# Reading an antibody's interface with an MmcQ-like protein

A phenylalanine in a loop is the only aromatic residue at this site on an MmcQ-like protein from the Bacteroidota/Chlorobiota group. Much of the remaining surface is helical, mixing charged side chains with small hydrophobic patches.

Target sequence: MDIEQARELCLSLPQVEESFPFDDVTLVMKVAGKMFALIPLDSEKKVIALKCDPDRSEHLRMHYEGITGAFHMNKRHWNSVALDSDAPADLIARLIRHSYALVVSKLPKYIRTQPPFDGVQEEQLV

Starting antibody Fv: VH: QVQLVQSGAEVKKPGASVKVSCKASGYNFIYLILNWVRQATGQGLEWMGWMLQVFGTTGYAQKFQGRVTMTRNTSISTAYMELSSLRSEDTAVYYCARLLRPLRGLPPKYNTVWGQGTTVTVSS VL: QSVLTQPPSVSAAPGQKVTISCSGSSSNIGSNDVYWYQQLPGTAPKLLIYSNNKRPSGIPDRFSGSKSGTSATLGITGLQTGDEADYYCGTTEGRNGLGWVFGGGTKLTVL

This is the structural model for those sequences.
């Protein structure tokens, strides 16, 4: 997977906004004002930072070299996922959707039970 | 180099359905967002919808909502567009395309690519 | 469904300059990048201009694009008989821009 593909995958999810809230080189993906993905554009290593359930994060980091704790983020909830790594391509796509679903799951009930979020389910990773 | 190769021309009667295929190569198919665009003779381009292949997620143009269905077979890198309840005004060339949307004006790694087009004729 | 308005035709002699306009709204051209496509007779469309004013590799610099407010312009200088084609503007629509809208097209005749 490359940066363009990762970006397009994020934008395919309902009501995703892209922006550069921190600097000119860090792409941030939000749903309902909450970050679910962060893509550094200027790094030599192409990565995407994603939210993940803490127990599943630990399991993924143990299994894949390309999945590590996110630098400058809460490592319990954020992984750094190398886009060109030992992680399978469909797993990286599922990790993107998992991060999105985690953020949606914490939205107020009157928002997350309405379209377009009413069909969003927890992603099975293991 | 991305390539999109479409199925051959079709002739259909009003009320029938048509299913057009689009085989992709030179790109990892599961990450592909494919658009479907049609063009009636002597008319402009009309966007029908998009599909992300890995999840089968779609967004259909309002005009085609309820008549268009997009599917894919990831094992053969092939996307499909099916249009039902055909009318004479559905006679057109149907294209699949990867439509470039670059990031902040950075040089794109992959360019816009159009399939060769599939002529669908709807006549009694 | 021509959300974007283009003149139906333009013409000029070889070597001359033409411009093709594309008018939209604040919700499409006003908020999103503009793309231009060339369609030669009997062929699929081909990208000429992306991100308002950028050329993909292989497109000569006599093709140019600009955007101001809710309008965009394709410029062609040093006009050649091979430039005789239909030209379409396009832009994205909707939140985060996965939908597309196109202009009705402009037929360029080289006299």
């Amino acid at each position: 997977m490359d940066i363009e593909q990762a970006r397009e995958l994020c934008l395919s999810l309902p009501q995703v906004e892209e922006s550069f809230p921190f600097d000119d080189v860090t792409l941030v993906m939000k749903v309902a004002g909450k970050m679910f993905a962060l893509i550094p554009l200027d790094s030599e290593k192409k990565v995407i930072a994603l939210k993940c359930d803490p127990d599943r994060s630990e399991h993924l980091r143990m299994h894949y070299e390309g999945i590590t704790g996110a630098f400058h983020m809460n490592k319990r909830h954020w992984n750094s996922v190398a886009l060109d790594s030992d992680a399978p391509a469909d797993l990286i796509a599922r990790l993107i959707r998992h991060s999105y679903a985690l953020v949606v799951s914490k939205l107020p009930k009157y928002i997350r039970t309405q379209p377009p979020f009413d069909g969003v389910q927890e992603e099975q990773l293991v | 180099q991305v390539q999109l190769v479409q199925s051959g021309a079709e002739v259909k009667k009003p009320g029938a359905s048509v299913k057009v295929s689009c085989k992709a190569s030179g790109y990892n198919f599961i990450y592909l967002i494919l658009n479907w665009v049609r063009q009636a003779t002597g008319q402009g381009l009309e966007w029908m919808g998009w599909m992300l292949q890995v999840f089968g997620t779609t967004g259909y143009a309002q005009k085609f909502q309820g008549r268009v269905t997009m599917t894919r077979n990831t094992s053969i890198s092939t996307a499909y567009m099916e249009l039902s309840s055909l009318r004479s005004e559905d006679t057109a060339v149907y294209y699949c395309a990867r439509l470039l949307r670059p990031l902040r004006g950075l040089p794109p790694k992959y360019n816009t690519v159009w399939g060769q087009g599939t002529t669908v004729t709807v006549s009694s | 469904q021509s959300v974007l308005t283009q003149p139906p035709s333009v013409s000029a002699a070889p070597g001359q300059k033409v411009t093709i306009s594309c008018s939209g709204s604040s919700s499409n051209i006003g908020s999103n990048d503009v793309y231009w496509y060339q369609q030669l007779p009997g062929t699929a469309p081909k990208l000429l201009i992306y991100s308002n004013n950028k050329r993909p590799s292989g497109i000569p610099d006599r093709f140019s694009g600009s955007k101001s407010g809710t309008s965009a312009t394709l410029g062609i200088t040093g006009l050649q008989t091979g430039d005789e084609a239909d030209y379409y503007c396009g832009t994205t629509e909707g939140r985060n821009g996965l939908g597309w809208v196109f202009g009705g097209g402009t037929k360029l005749t080289v006299l």

All structures and binding effects here are computed, not measured, and may be mistaken. Antibody residues are marked HC (heavy chain) or LC (light chain) and numbered sequentially along each chain, while unmarked residues belong to the target. Each variant is compared with the template, the best design so far.

## 1. HC Tyr110Asn

HC Tyr110, in CDR-H3, grazes Asp2, Glu4 and Gln5. How would asparagine change the interaction?

It likely wouldn't change predicted binding, and the template stays. Asparagine still brushes Asp2 and Glu4, suggesting that the ring adds little here.

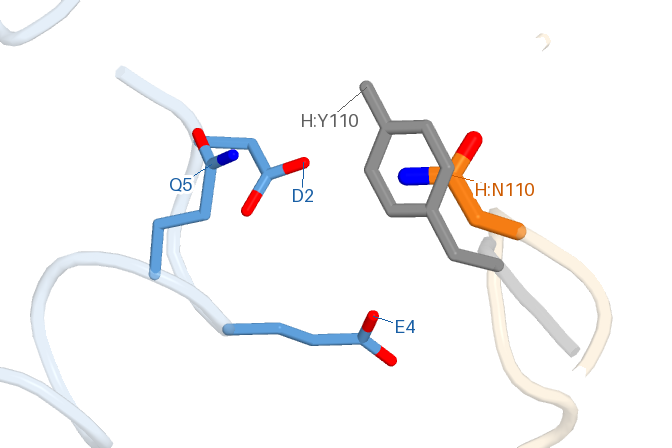
HC Tyr110Asn near Asp2, Glu4 and Gln5, with the old side chain gray, the new one orange and target residues blue. The close-ups each come from a single predicted structure, whose polar contacts are dashed; only those that persist from model to model count as bonds in the text.

## 2. HC Phe55Ile

HC Phe55, in CDR-H2, rests against Ala93, Arg94 and Arg97. What does isoleucine do to affinity?

It reduces predicted affinity. Isoleucine keeps only the Arg97 contact, and HC Tyr31 loses a hydrogen bond to the Ala89 backbone. The smaller, branched side chain probably cannot cover this helix as a ring does.

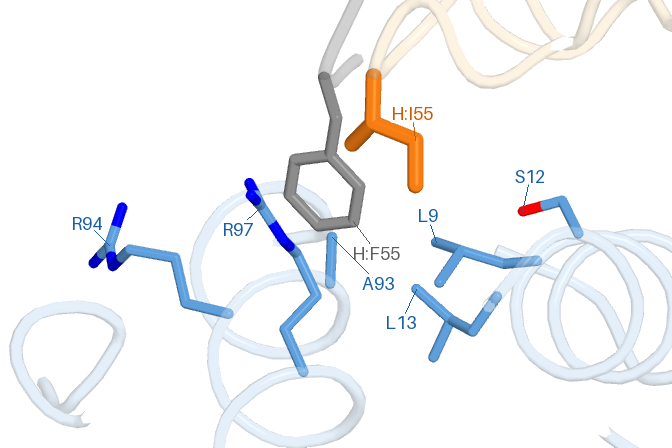
HC Phe55Ile with Leu9, Ala93, Arg94 and Arg97.

## 3. LC Asn96Arg

LC Asn96, in CDR-L3, lightly touches Leu11 and Val16. Any binding benefit from arginine?

Neither benefit nor harm is predicted, so the template stands. Arginine only skims Leu13, Pro14 and Gln15, none of which offers an opposite charge.

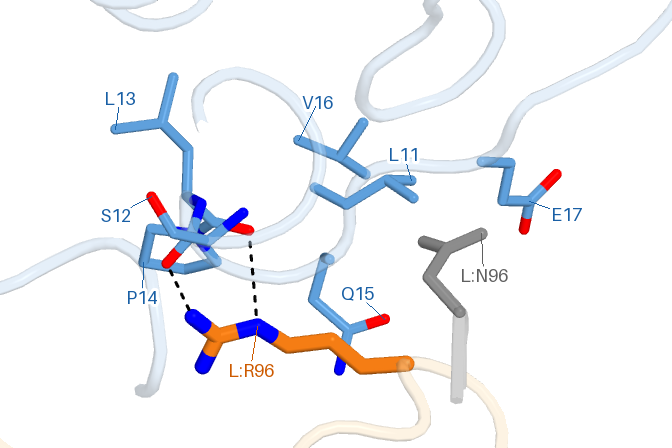
LC Asn96Arg beside the target stretch from Leu11 to Glu17.

## 4. HC Leu106Tyr

HC Leu106, in CDR-H3, has no lasting contact with the target. Does tyrosine undermine what the template does well?

No, it is predicted to build on it, and this variant becomes the template. Tyrosine lies against Ile3 and Glu4, apparently reaching a helical surface that leucine misses.

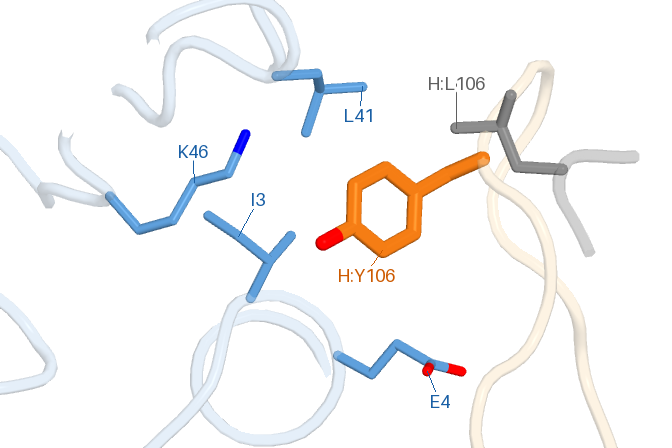
HC Leu106Tyr with Ile3, Glu4, Leu41 and Lys46.

## 5. HC Leu103Asp+Arg104His

In CDR-H3, HC Leu103 nestles against Arg7, Leu27 and Leu41, while HC Arg104 leans on Phe20. Would you keep or drop a variant with aspartate and histidine here?

Drop it, as modelled binding suffers badly. The antibody adopts a different pose, with the aspartate forming a salt bridge to Arg76 and the histidine touching Lys75 and Arg76. Placing a charge on a hydrophobic patch is a plausible cause, though this pair cannot separate the two effects.

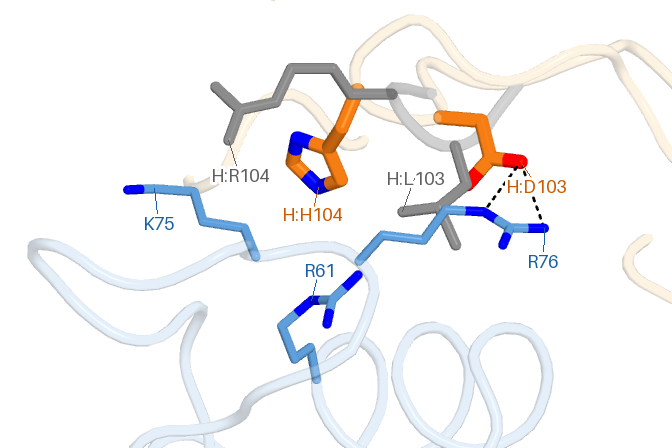
HC Leu103Asp+Arg104His with Arg61, Lys75 and Arg76, the old binder overlaid on the new pose.

## 6. HC Pro107Asn

HC Pro107, in CDR-H3, just brushes Glu4. How would asparagine alter the interaction?

It is expected to weaken it. Asparagine finds no steady partner, and several contacts elsewhere disappear, including that of HC Arg104 with Phe20. Proline's constrained backbone may help hold the loop in shape.

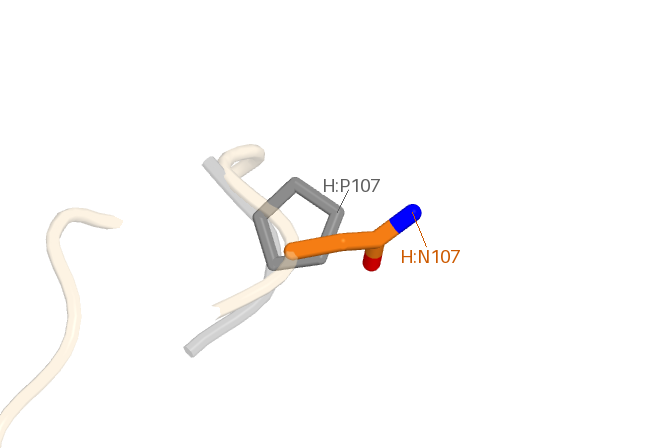
HC Pro107Asn, with no target residue near enough to draw.

## 7. HC Arg104Tyr

HC Arg104 lies against Phe20. What does tyrosine at this position do to affinity?

It sharply reduces computed affinity. Tyrosine makes no stable target contact, and neighboring HC Leu103 loses Leu27. Arginine's flexible reach and positive charge probably suit the Phe20 ring and nearby Asp24 better.

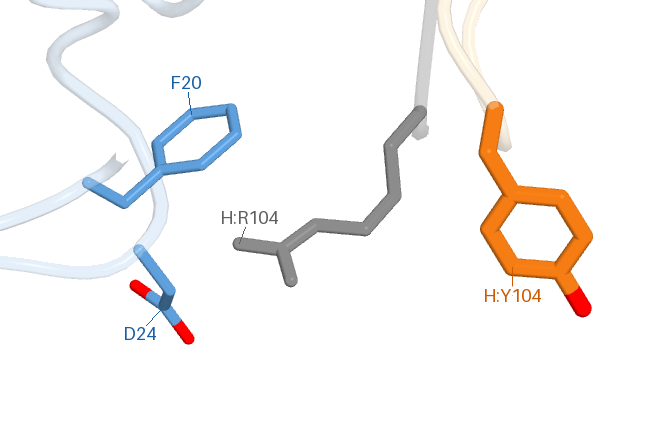
HC Arg104Tyr with Phe20 and Asp24.

## 8. HC Tyr106Asn + LC Leu98Tyr

HC Tyr106 covers Ile3 and Glu4, and LC Leu98, in CDR-L3, touches Leu11. Any benefit from asparagine and tyrosine, respectively?

None, as the pair is a large predicted liability. Neither new residue engages the target steadily, and LC Asn96 loses a hydrogen bond to the Leu11 backbone. Lost packing likely matters, but each substitution's share is unknown.

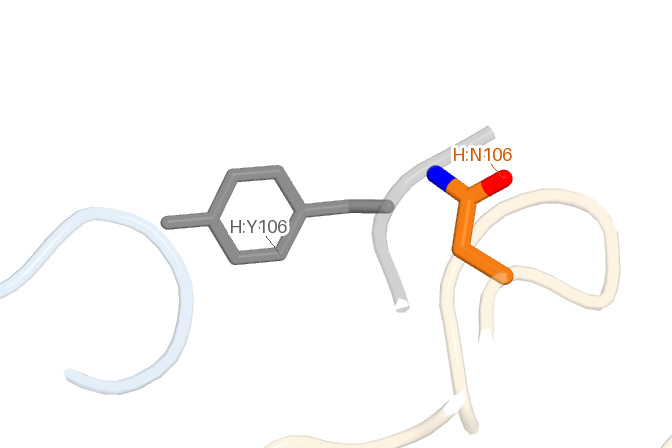
HC Tyr106Asn, the old binder overlaid on the new pose, with no target residue in drawing range.

## 9. HC Lys109Asn

HC Lys109, in CDR-H3, forms a salt bridge with Asp2 and hydrogen-bonds to Glu4 through its own backbone. Does asparagine undermine the template?

Yes, in the prediction it does. Asparagine only grazes these two acidic residues, and the loss of both polar links probably explains the setback.

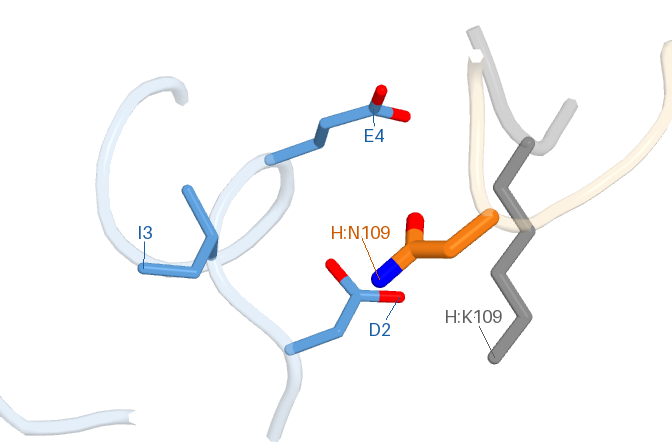
HC Lys109Asn with Asp2, Ile3 and Glu4.

## 10. HC Tyr31Met

HC Tyr31, in CDR-H1, sits against Met1, Gln5 and Leu9. Would you keep the methionine variant or drop it?

Drop it, since predicted binding suffers. Methionine retains these partners and adds Ala89, while HC Tyr106 loses Glu4. The contacts do not clearly explain the result.

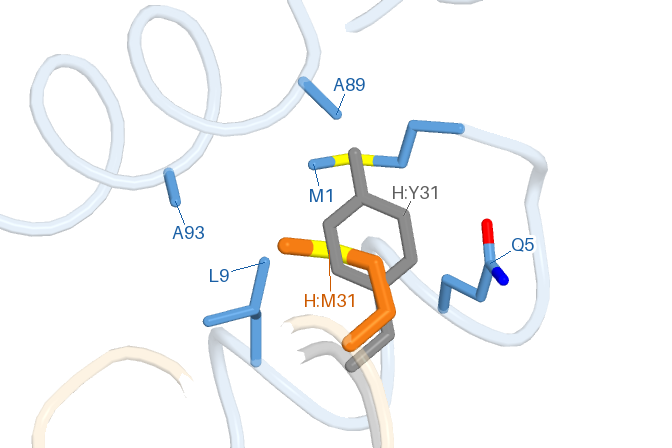
HC Tyr31Met with Met1, Gln5, Leu9 and Ala89.

## 11. HC Val54Tyr

HC Val54, in CDR-H2, touches Leu9. How would tyrosine change the interaction?

It is predicted to strengthen it, making this variant the new template. The ring settles against Asp90 and Ala93, and elsewhere HC Arg101 gains a salt bridge with Glu8. The larger side chain likely helps by reaching a helix beyond valine's grasp.

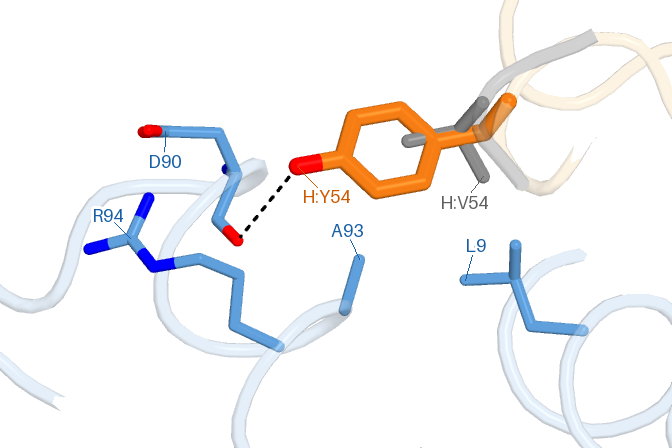
HC Val54Tyr with Leu9, Asp90, Ala93 and Arg94.

## 12. HC Phe55Asp

HC Phe55 now lies among Leu9, Leu13, Ala93 and Arg97. What does aspartate do to affinity?

It greatly reduces modelled affinity. Aspartate forms a salt bridge with Arg97 but gives up the packing, and HC Thr57 loses its hydrogen bonds to Ser12. Together with the isoleucine result, this suggests that the patch needs broad nonpolar coverage, which a charge pair cannot replace.

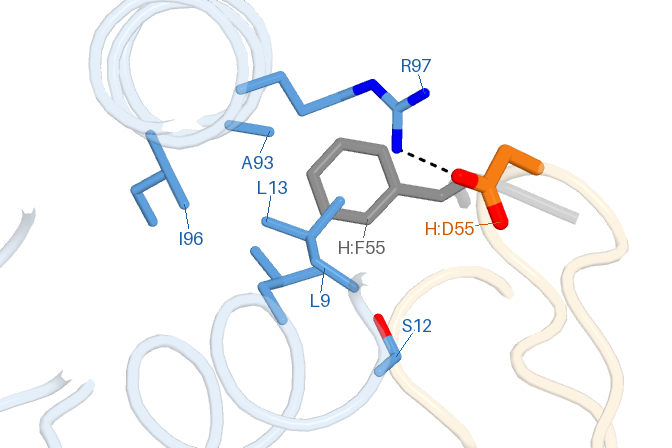
HC Phe55Asp with Leu9, Leu13, Ala93 and Arg97.

## 13. HC Arg104Tyr

HC Arg104 still rests on Phe20 in the template carrying HC Tyr54. Any binding benefit from tyrosine in this setting?

None, as it is again a predicted liability. The pose shifts, with tyrosine touching Phe22 and bonding backbone to backbone with Pro21. These gains apparently fail to offset the loss of Phe20, some CDR-H2 packing and the salt bridge from HC Arg101 to Glu8.

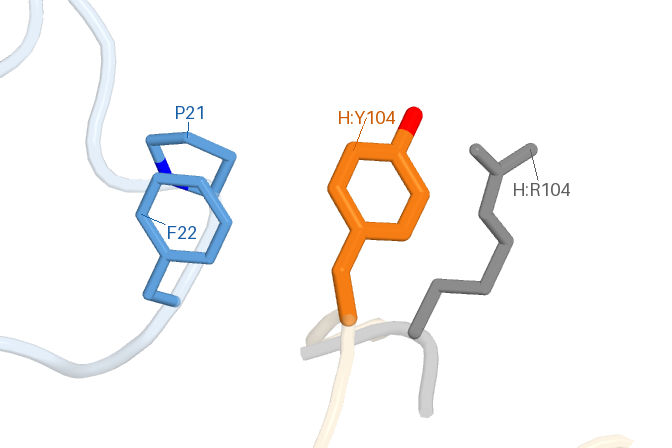
HC Arg104Tyr with Pro21 and Phe22, the old binder overlaid on the new pose.

## 14. LC Arg95His

LC Arg95, in CDR-L3, lies along Gln15 and forms a salt bridge with Glu17. Does histidine undermine what the template does well?

No, it keeps pace in the prediction, and the template is unchanged. Histidine has no steady target contact, but LC Asn96 gains hydrogen bonds to the backbones of Leu13 and Val16, which may compensate.

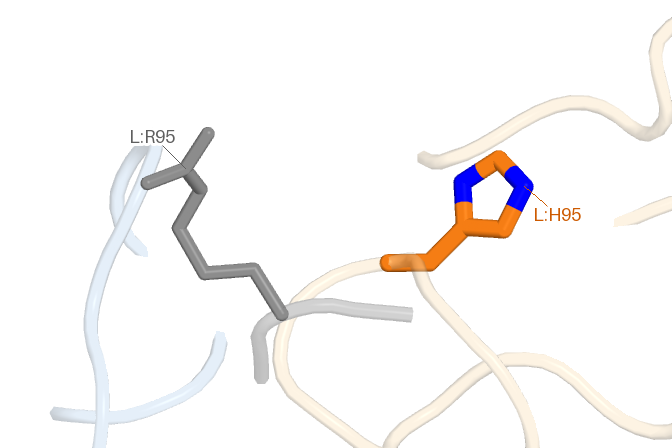
LC Arg95His, the old binder overlaid on the new pose, with no target residue close enough to show.

## 15. HC Thr57Tyr

HC Thr57, in CDR-H2, hydrogen-bonds to both the side chain and backbone of Ser12. Would you keep the tyrosine variant or drop it?

Either would do, since predicted binding hardly shifts, and the template keeps threonine. Tyrosine spreads over Ser12, Leu13 and Pro14, seemingly an even trade of hydrogen bonds for packing.

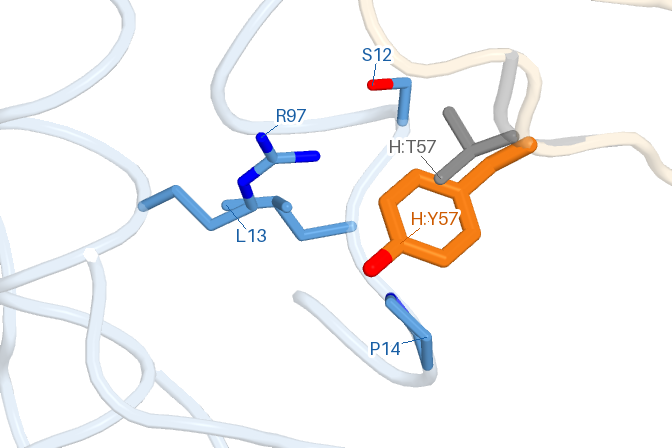
HC Thr57Tyr with Ser12, Leu13, Pro14 and Arg97.

## 16. HC Ile33Asn+Lys109Asn

HC Ile33, in CDR-H1, presses against Glu8, while HC Lys109 links to Asp2 and Glu4. How would asparagine at both positions change the interaction?

It is expected to strengthen it, and the pair enters the template. HC Asn33 hydrogen-bonds to Glu8, and HC Asn109 bonds to Glu4 through both backbone and side chain. Amides plausibly suit these carboxylates. However, HC Lys109Asn alone hurts an earlier template and HC Ile33Asn is never tested alone, so neither earns separate credit.

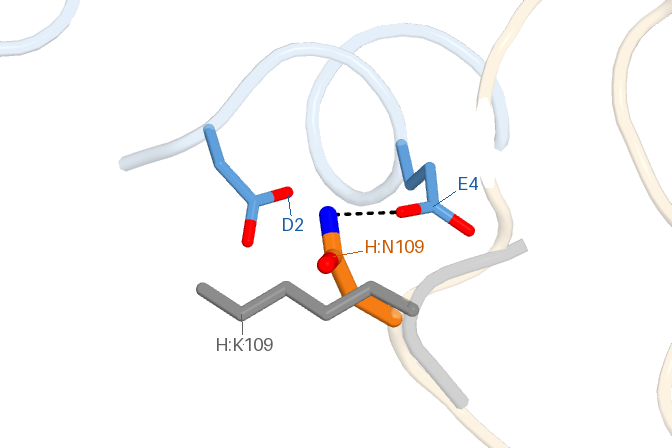
HC Lys109Asn with Asp2 and Glu4.

## 17. HC Leu103Asp

HC Leu103 remains tucked against Arg7, Leu27 and Leu41. What does aspartate alone do to affinity?

It reduces predicted affinity severely. No reliable binding arrangement emerges, so new contacts cannot be assigned. Despite nearby Arg7, burying a carboxylate against two leucines is probably too costly.

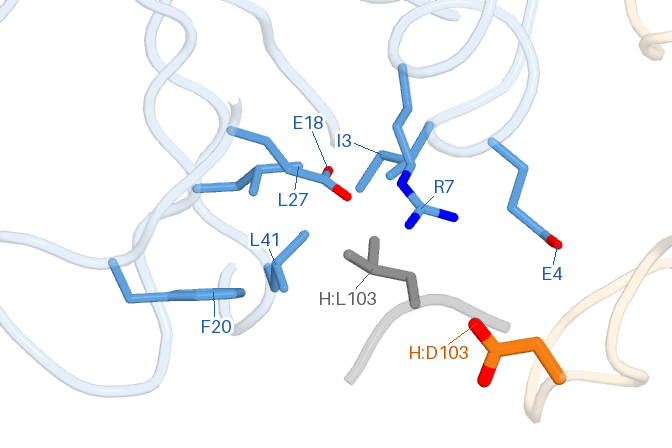
HC Leu103Asp overlaid on the earlier design's pose, with Arg7, Phe20, Leu27 and Leu41.

## Which design ranks highest?

Variant 16 does, carrying HC Ile33Asn+Val54Tyr+Leu106Tyr+Lys109Asn and an unchanged light chain. Its predicted binding is far better than that of the start, and its interface is modelled with confidence.

Final sequence: VH: QVQLVQSGAEVKKPGASVKVSCKASGYNFIYLNLNWVRQATGQGLEWMGWMLQYFGTTGYAQKFQGRVTMTRNTSISTAYMELSSLRSEDTAVYYCARLLRPLRGYPPNYNTVWGQGTTVTVSS VL: QSVLTQPPSVSAAPGQKVTISCSGSSSNIGSNDVYWYQQLPGTAPKLLIYSNNKRPSGIPDRFSGSKSGTSATLGITGLQTGDEADYYCGTTEGRNGLGWVFGGGTKLTVL

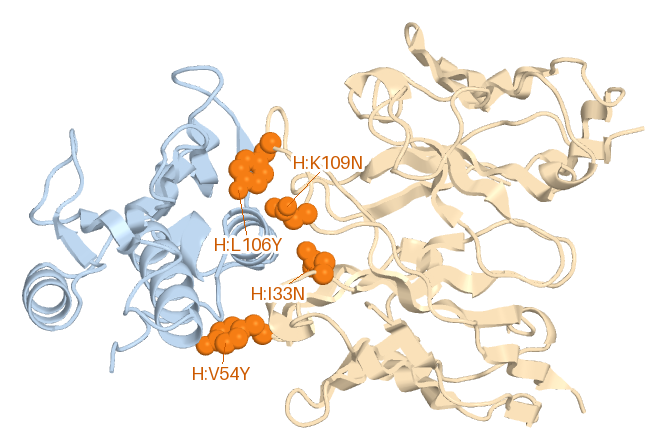
The final complex, with the target pale blue, the binder pale orange and side chains that differ from the start as orange spheres.

## What does this target want from a binder?

The predictions favor packing on two patches. Around Leu9, Asp90, Ala93 and Arg97, they prefer aromatic rings: HC Phe55 supplies nonpolar coverage, HC Tyr54 packs and hydrogen-bonds to Asp90 in the final design, and HC Tyr31 extends the contact toward Met1 and Gln5. Around Ile3, Leu27 and Leu41, they favor hydrophobic HC Leu103 and the long reach of HC Tyr106. Nearby, HC Arg104 meets Phe20 and pairs with Asp24, while HC Pro107 may steady the loop.

Acidic Glu4 and Glu8 appear to suit hydrogen-bond donors, with HC Asn33 and HC Asn109 favored as a pair. HC positions 57 and 110 and LC positions 95 and 96 tolerate the substitutions tried.

The predictions argue most strongly against aspartate at HC 55 or HC 103, even with a target arginine close by. They also disfavor replacing the rings at HC 31 and HC 55, putting tyrosine at HC 104, and giving up the HC Lys109 salt bridge without new polar contacts in return.